# Antibody design against the PTS ascorbate transporter subunit IIB of *Aerococcus christensenii*

Target sequence: MLKIVAACGNGMGSSLMVKLKIESVCQEMGIDAHIDHMSIGDAKNVYRNYDIIICSQALLHNFSQLENIKVIGLRNLLSTEEIKEKFIENDIK

Starting design, heavy and light variable domains, each numbered sequentially from its first residue: VH: EVQLVQSGAEVKKPGESLRISCKGSGYTFTKFYIEWVRQMPGKGLEWMGDIYPKFSRKTYSPSFQGHVTISADKSISTAYLQWSSLKASDTAMYYCARDSEENPYAFEYWGQGTLVTVSS VL: DIVMTQTPLSLPVTPGEPASISCKSSQSLFREDIGKYDLTWYLQKPGQSPQLLIYWASKRFSGVPDRFSGSGSGTDFTLKISRVEAEDVGVYYCQNYLDGLATFGQGTKLEIK

Modelled complex:
Amino acid sequence: MLKIVAACGNGMGSSLMVKLKIESVCQEMGIDAHIDHMSIGDAKNVYRNYDIIICSQALLHNFSQLENIKVIGLRNLLSTEEIKEKFIENDIK
Amino acid sequence: EVQLVQSGAEVKKPGESLRISCKGSGYTFTKFYIEWVRQMPGKGLEWMGDIYPKFSRKTYSPSFQGHVTISADKSISTAYLQWSSLKASDTAMYYCARDSEENPYAFEYWGQGTLVTVSS
Amino acid sequence: DIVMTQTPLSLPVTPGEPASISCKSSQSLFREDIGKYDLTWYLQKPGQSPQLLIYWASKRFSGVPDRFSGSGSGTDFTLKISRVEAEDVGVYYCQNYLDGLATFGQGTKLEIK
Repeated sequence: MLKIVAACGNGMGSSLMVKLKIESVCQEMGIDAHIDHMSIGDAKNVYRNYDIIICSQALLHNFSQLENIKVIGLRNLLSTEEIKEKFIENDIK
Repeated sequence: EVQLVQSGAEVKKPGESLRISCKGSGYTFTKFYIEWVRQMPGKGLEWMGDIYPKFSRKTYSPSFQGHVTISADKSISTAYLQWSSLKASDTAMYYCARDSEENPYAFEYWGQGTLVTVSS
Repeated sequence: DIVMTQTPLSLPVTPGEPASISCKSSQSLFREDIGKYDLTWYLQKPGQSPQLLIYWASKRFSGVPDRFSGSGSGTDFTLKISRVEAEDVGVYYCQNYLDGLATFGQGTKLEIK
């Protein structure tokens, strides 16, 4: 089971909606995943519990120093099309 | 160095087809959107749409939906803007642009522009 | 669609004096996922392609002189030039890319009077 975290720059506001979009894509693609959502800072503190961090492309630099984790940047976090493309691009199964 | 090089100026008649190009170099072409921007003579900038070349995923401005076709050939790092039937009102300068890696909503690199003139 | 309204549309300025350009949007440009305003300024000098000046409302792009500054929040944004130089002539555009659609303001033509 994959562990995925959606990380947002402005706290918890829109991160729930991003989590729901990621869950929708995982269901469509048949991926067995658990998706959490939290702030950038919290995600950096707990990233070892996750396989994948998903955030805005503009915030990728916050995670540049982390090891053993895949970090995926999105231009439109609410686009299920883009999320699916990034999963394909990064070989997420 | 990142560069966007566009095809040369075109002089066309109404009803003719046209495809103009934008070749990207100095970066991984499939990792960035290409944006198309129209500027009519003496007028401002108008965003026409974008393409993510790896998956040919396109978004059109509502004003241009159905009027132009955006495409890409990733094997030669080239994006295209195409009309099936030009109108005199398509006379304009057309720019391609690439987003910034740091800010994907800002257009950091611009082509030199392609002047399209459509007249009888 | 988000409407971007620039004022003034024409701005004659005496060299060495300040200039101020307003950009107003029909809705907030705040991106909650990033915590910043999606507002970008470009300059198009005569006969040239546009060039990036400022992004995130207030961050100067690399190589842009510090006489250029951006400010604003919500729906109201301003580009200021503290001392206009001859090389600053051209048309200034604001732009956002919210909801997957980019929109430019109408442009402000800055001229030396």

The structures, contacts and binding changes described here all come from computational models; none was measured in an experiment.

## Heavy E102→S

The first change to the starting design, which served as the first template, replaced heavy E102 with serine. Predicted affinity stayed about the same, and the template was kept. E102 sits in CDR-H3, where it came only marginally near target A58. Serine is smaller and uncharged, and it sat in much the same loose relation to A58. The likely reason for the flat result is that the glutamate had little contact to lose.

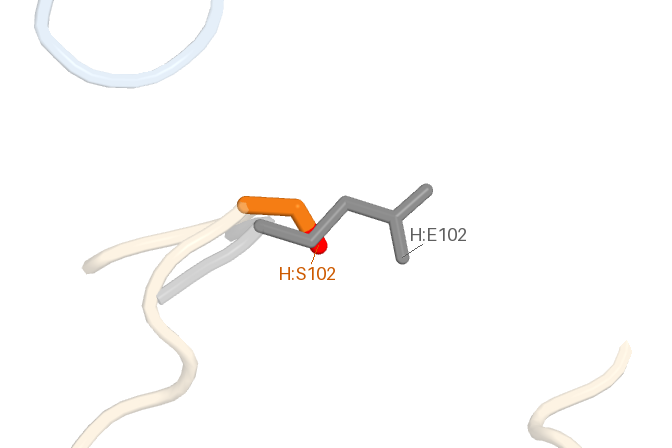
Heavy E102→S, with the old side chain in gray and the new one in orange; target residues are drawn in blue in these close-ups, but none is near enough to appear here. Only one of the repeated predictions is pictured each time, with dashes for its possible hydrogen bonds; a bond that most other predictions lack is treated as absent in the text.

## Heavy R57→A

This design changed heavy R57, in CDR-H2, to alanine. Predicted affinity decreased sharply, so R57 stayed in the template. The arginine had lain against target E81 and E85, on a helix, and formed a salt bridge with E85. The model gave no reliable placement for the alanine variant, so its contacts cannot be read. Alanine has neither the charge nor the length of arginine, and losing the attraction to this acidic helix probably explains much of the drop.

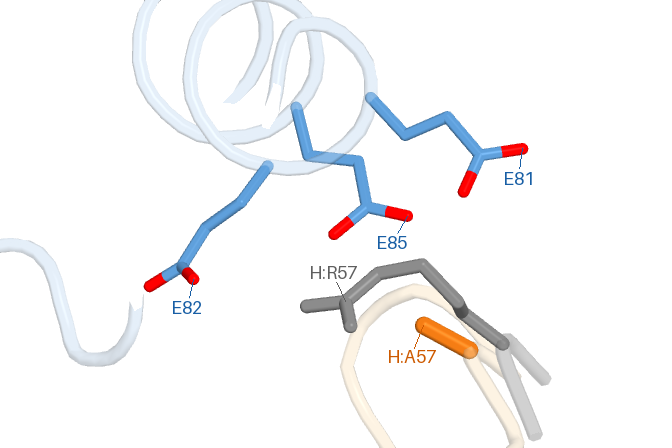
Heavy R57→A, laid onto the earlier design's pose, with target E81, E82 and E85.

## Light E32→D and light Y97→F

Two light-chain changes came together: E32→D in CDR-L1 and Y97→F in CDR-L3. The design was expected to be a stronger binder, and it became the new template with both changes.

At position 32, the glutamate had paired with target N10 backbone to backbone. The aspartate formed a hydrogen bond to target S14 instead. At position 97, the tyrosine had both hydrogen-bonded to target R75 and packed against it; phenylalanine has no hydroxyl and kept only the packing. The contacts thus show a gain at one position and a loss at the other. They do not reveal which change was responsible for the improvement.

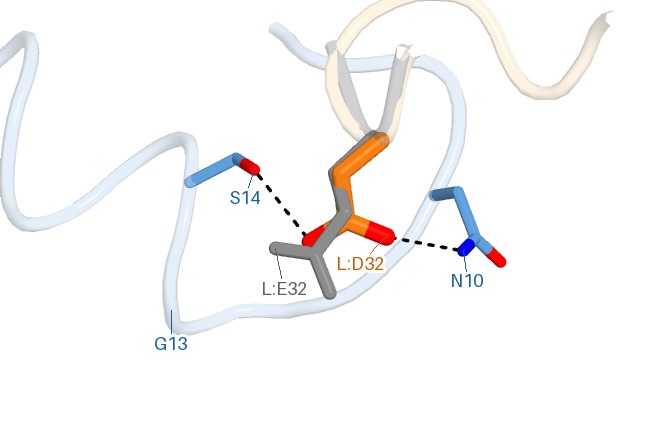
Light E32→D, with target N10, G13 and S14.

## Light G100→D

Light G100, in CDR-L3, was changed to aspartate. Predicted affinity increased, and the change was carried into the template. The glycine had made no lasting contact with the target. The aspartate formed a salt bridge with target R75 and a hydrogen bond to N76, both in a loop. Because this was a single change, the gain belongs to it, and the likely reason is the new negative charge beside a positively charged arginine.

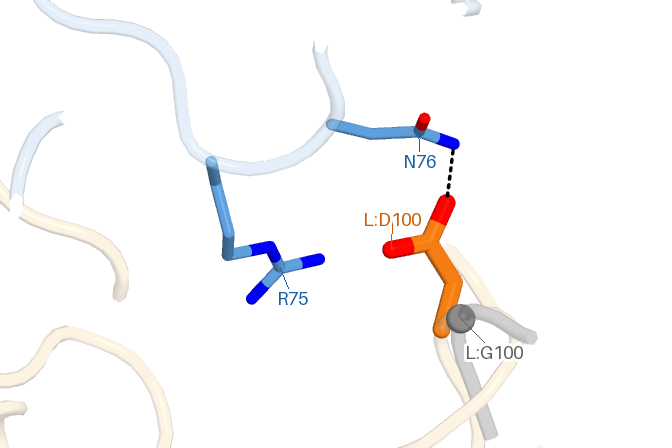
Light G100→D, with target R75 and N76.

## Heavy R57→K and heavy Y105→N

This design combined R57→K in CDR-H2 with Y105→N in CDR-H3. Predicted affinity decreased by a wide margin, and the template did not change. R57 had its salt bridge to target E85 and its packing against E81 and E85, although its positive charge also lay close to target R75. Y105 packed on R75, and its side chain hydrogen-bonded to the R75 backbone.

No trustworthy pose was obtained for the variant. Lysine keeps the positive charge, whereas asparagine gives up the aromatic ring that had covered R75, so the second change may have mattered more. The pair cannot settle that.

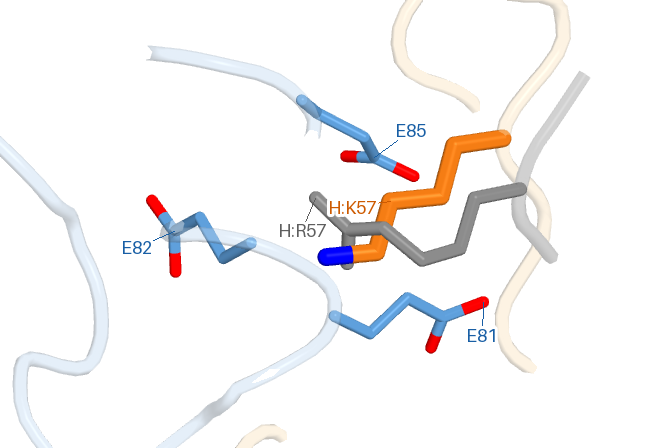
Heavy R57→K, with target E81, E82 and E85.

## Heavy E102→W and light D33→N

Here E102→W in CDR-H3 was paired with D33→N in CDR-L1. The design was expected to be a weaker binder, and the template stayed as it was. The tryptophan packed against target L60 and H61, which the glutamate had not reached. The asparagine kept the backbone pairing with target G9 and the packing on L77, and added contact with C8. On paper the interface grew, so the contacts do not explain the loss, and neither change can be singled out.

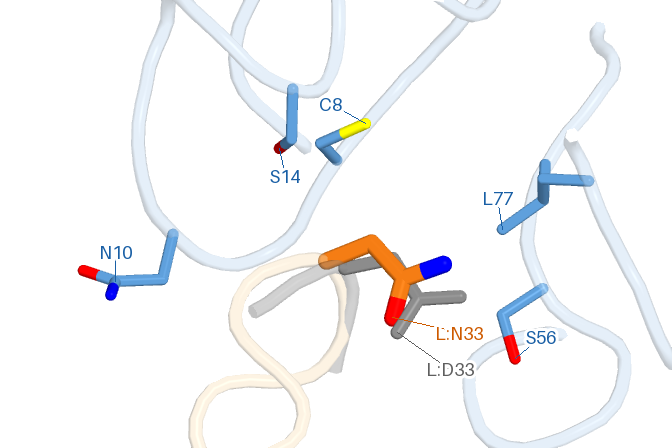
Light D33→N, with target C8, N10, S14, S56 and L77.

## Heavy E102→S, on the later template

The serine change at heavy 102 was repeated, now alongside light D32, F97 and D100. Predicted affinity was again essentially unchanged, and E102 remained. As before, neither side chain did more than approach target A58. The light D32 backbone also paired with the N10 backbone in this model, with no visible benefit to the prediction. The repeat fits the earlier reading that this side chain contributes little.

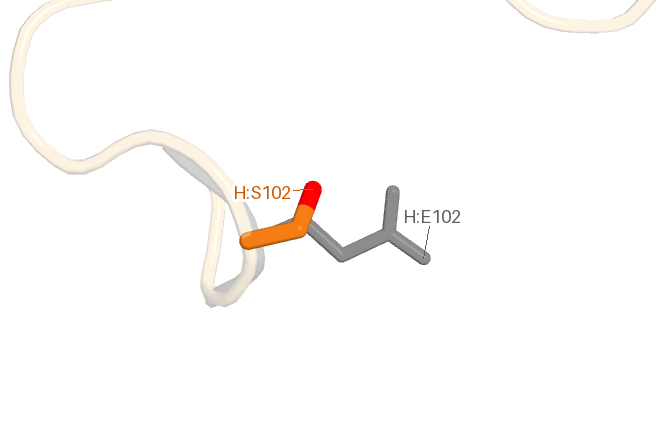
Heavy E102→S on the later template, with no target residue near enough to be drawn.

## Heavy K54→P and heavy F55→Y

Two neighbours in CDR-H2 were changed, K54→P and F55→Y. The design was predicted to bind about as well as the template, which was retained. K54 had packed on target E89, and proline made no lasting contact there. F55 had packed on E85 and I88; tyrosine held on to E85 but not I88. Light D32 again gained its backbone pairing with N10. Tyrosine preserves the aromatic ring, which may be why the swap at 55 was tolerated, though the two changes could also have offset each other.

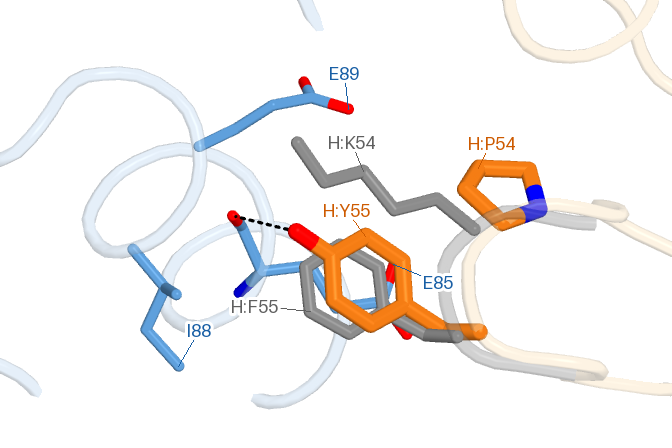
Heavy K54→P and F55→Y, with target E85, I88 and E89.

## Light I34→T

Light I34, in CDR-L1, was changed to threonine. Predicted affinity decreased greatly, and isoleucine was kept. I34 had packed against target S56 and A58. The model could not place the variant reliably, so there are no new contacts to compare. Threonine puts a polar hydroxyl where a purely greasy side chain had been, which is the probable reason this single change cost so much.

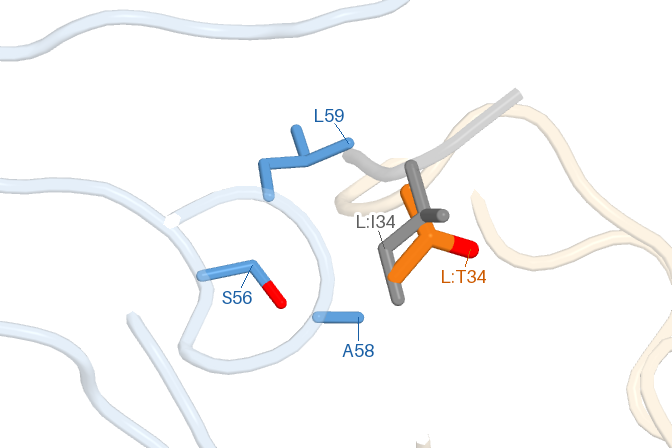
Light I34→T, laid onto the earlier design's pose, with target S56, A58 and L59.

## Heavy F55→K and light I34→H

This design joined F55→K in CDR-H2 with I34→H in CDR-L1. It was expected to be a much weaker binder, and neither change was kept. Before the changes, F55 lay on target E85 and I88, and I34 on S56 and A58. No dependable pose emerged for the variant. Both substitutions swap a greasy side chain for a more polar one, a plausible cause of the fall, but the share owed to each is unknown.

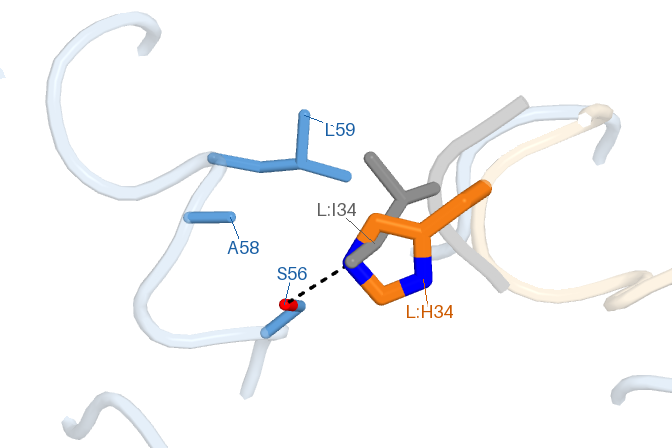
Light I34→H, with target S56, A58 and L59.

## Heavy F55→S and heavy R57→K

Within CDR-H2, F55→S was combined with R57→K. Predicted affinity decreased, and the template was left alone. The serine exchanged the phenylalanine's packing on E85 and I88 for a hydrogen bond to E85. The lysine still packed on E81 and E85, but the salt bridge to E85 was no longer seen. Elsewhere, heavy D99 gained a salt bridge with target R75, which evidently did not make up the difference. Loss of the large aromatic side chain may have contributed, but the changes were not tested apart.

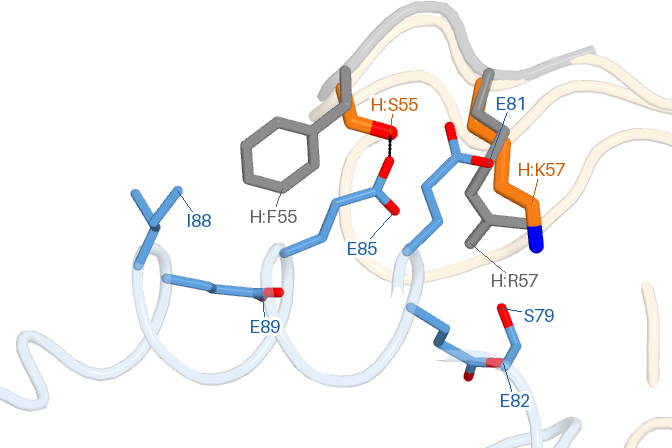
Heavy F55→S and R57→K, with target S79, E81, E82, E85, I88 and E89.

## Heavy F55→Y and heavy E101→G

F55→Y returned, this time with E101→G in CDR-H3. Predicted affinity barely moved, and the template was retained. The tyrosine packed on target E85 and its side chain hydrogen-bonded to the E85 backbone, while contact with I88 was lost. At 101, the hydrogen bond to target Q57 comes from the binder's backbone, so glycine could still make it. The model also lost heavy Y52's hydrogen bonds to K86 and E89 and K54's packing on E89. Why those losses did not lower the prediction is unclear.

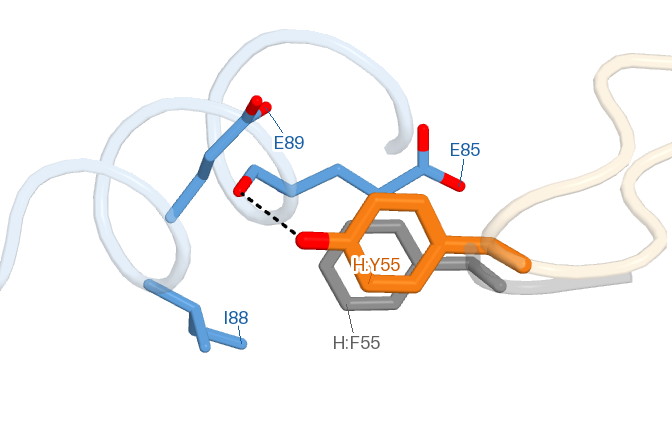
Heavy F55→Y, with target E85, I88 and E89.

## Light D32→S

Light D32, in CDR-L1, was changed to serine. The design was expected to bind about equally well, and D32 stayed. In the template this aspartate only skirted target N10 and S14, and the serine did the same. With so little contact at stake, the negative charge here probably matters little.

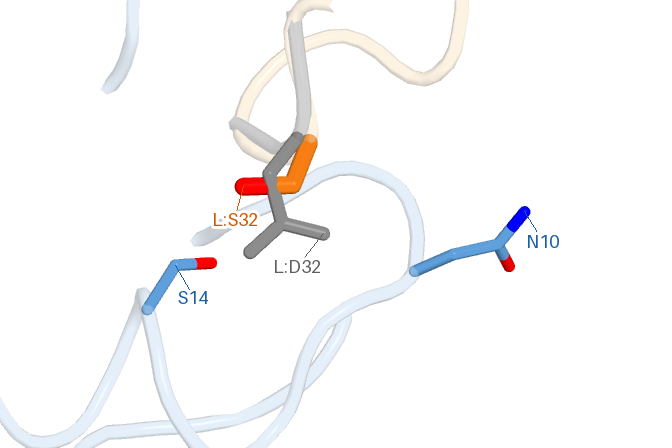
Light D32→S, with target N10 and S14.

## Heavy R57→Q and light G35→N

R57→Q in CDR-H2 was made together with G35→N in CDR-L1. Predicted affinity decreased steeply, and the template stood. R57 had its salt bridge with target E85 and its packing on E81 and E85, while G35 only came close to N10. The variant had no reliable pose. Glutamine is fairly long but uncharged, so loss of the attraction to the glutamates is a likely contributor. An effect of the bulkier residue at 35 cannot be excluded.

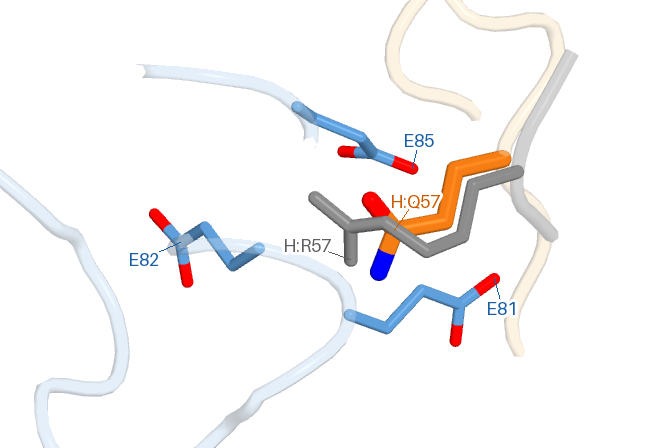
Heavy R57→Q, laid onto the earlier design's pose, with target E81, E82 and E85.

## Heavy K54→Q and light I34→V

This design paired K54→Q in CDR-H2 with I34→V in CDR-L1. Predicted affinity increased, and both changes entered the template. The glutamine only grazed target E89, where the lysine had packed. The valine packed on A58 and L59, in place of the isoleucine's contact with S56 and A58. Light D32 gained its backbone pairing with N10, while light D33 lost its packing on L77. Valine is shorter than isoleucine but just as greasy, which fits its acceptance at 34. Which change brought the gain remains open.

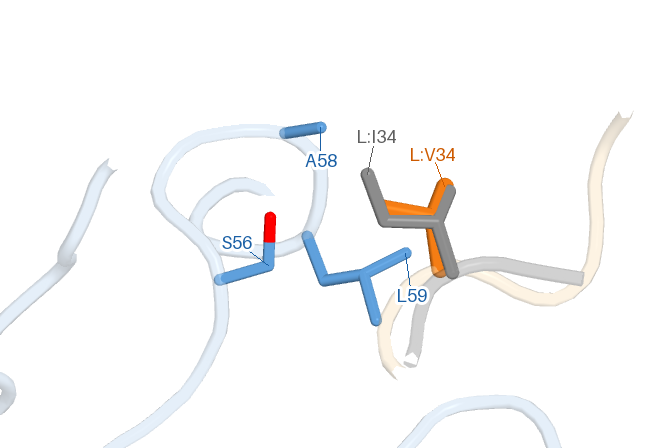
Light I34→V, with target S56, A58 and L59.

## Heavy Y52→S and heavy E101→K

The last design changed Y52→S in CDR-H2 and E101→K in CDR-H3. It was expected to be a far weaker binder, and the template was kept. Y52 had hydrogen-bonded to target K86 and E89 and packed on E89; serine came only loosely near E85. The lysine at 101 stayed near Q57 but lost the backbone hydrogen bond. Serine's small size probably explains the missing contacts at 52, though the pair does not divide the blame.

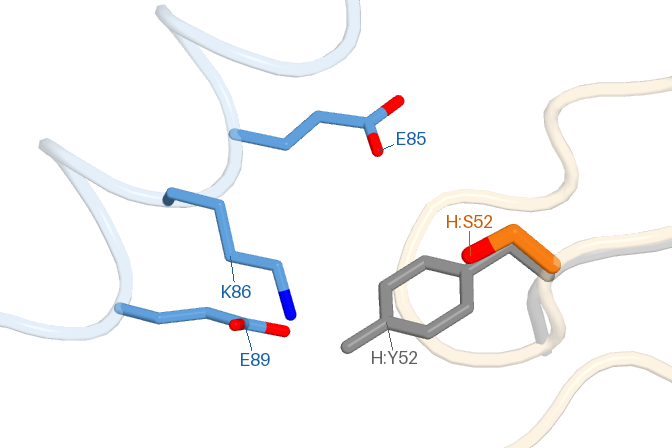
Heavy Y52→S, with target E85, K86 and E89.

## The final design

The best design overall was the template from K54→Q and I34→V. It carried heavy K54→Q and light E32→D, I34→V, Y97→F and G100→D, and was predicted to bind far more strongly than the starting design.

Final design, heavy and light variable domains: VH: EVQLVQSGAEVKKPGESLRISCKGSGYTFTKFYIEWVRQMPGKGLEWMGDIYPQFSRKTYSPSFQGHVTISADKSISTAYLQWSSLKASDTAMYYCARDSEENPYAFEYWGQGTLVTVSS VL: DIVMTQTPLSLPVTPGEPASISCKSSQSLFRDDVGKYDLTWYLQKPGQSPQLLIYWASKRFSGVPDRFSGSGSGTDFTLKISRVEAEDVGVYYCQNFLDDLATFGQGTKLEIK

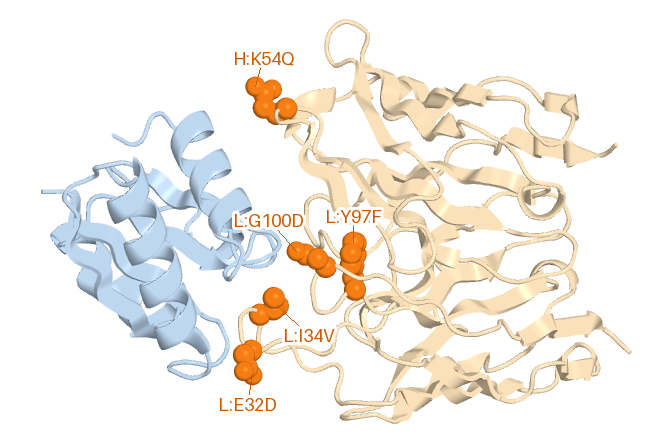
The whole final complex, with the target in pale blue, the binder in pale orange, and the side chains that differ from the start as orange spheres.

## What this target wants from a binder

The predictions favor surrounding target R75 with acidic and aromatic side chains. Heavy E35 and D50 formed salt bridges with it throughout and were never varied, so their importance is inferred from contacts alone. Light D100 is better supported, since adding it alone raised the prediction. Heavy Y33 and Y105 and light F97 packed on R75 too; replacing Y105 with asparagine was tried only alongside R57→K, with a large loss.

Against the acidic helix, the predictions favor arginine at heavy 57. Alanine alone was very costly, and glutamine and lysine appeared only in weaker pairs. Heavy 55 seems to want an aromatic ring: tyrosine was tolerated in two pairs, while serine and lysine appeared in losing ones. Tyrosine at heavy 52 is worth keeping, with the caution that its replacement was tested only alongside E101→K.

Light 34 calls for a greasy side chain. Valine came in with a gain, threonine alone was very costly, and histidine was part of a large loss. Heavy 102 and light 32 look more forgiving, since serine changed little at either. Heavy 54 may be forgiving too, though it was only ever changed in pairs. The main things to avoid are losing the positive charge at heavy 57, putting polar groups at light 34, and assuming that extra contacts mean stronger binding: the design with W102 and N33 gained contacts and was still predicted to be weaker.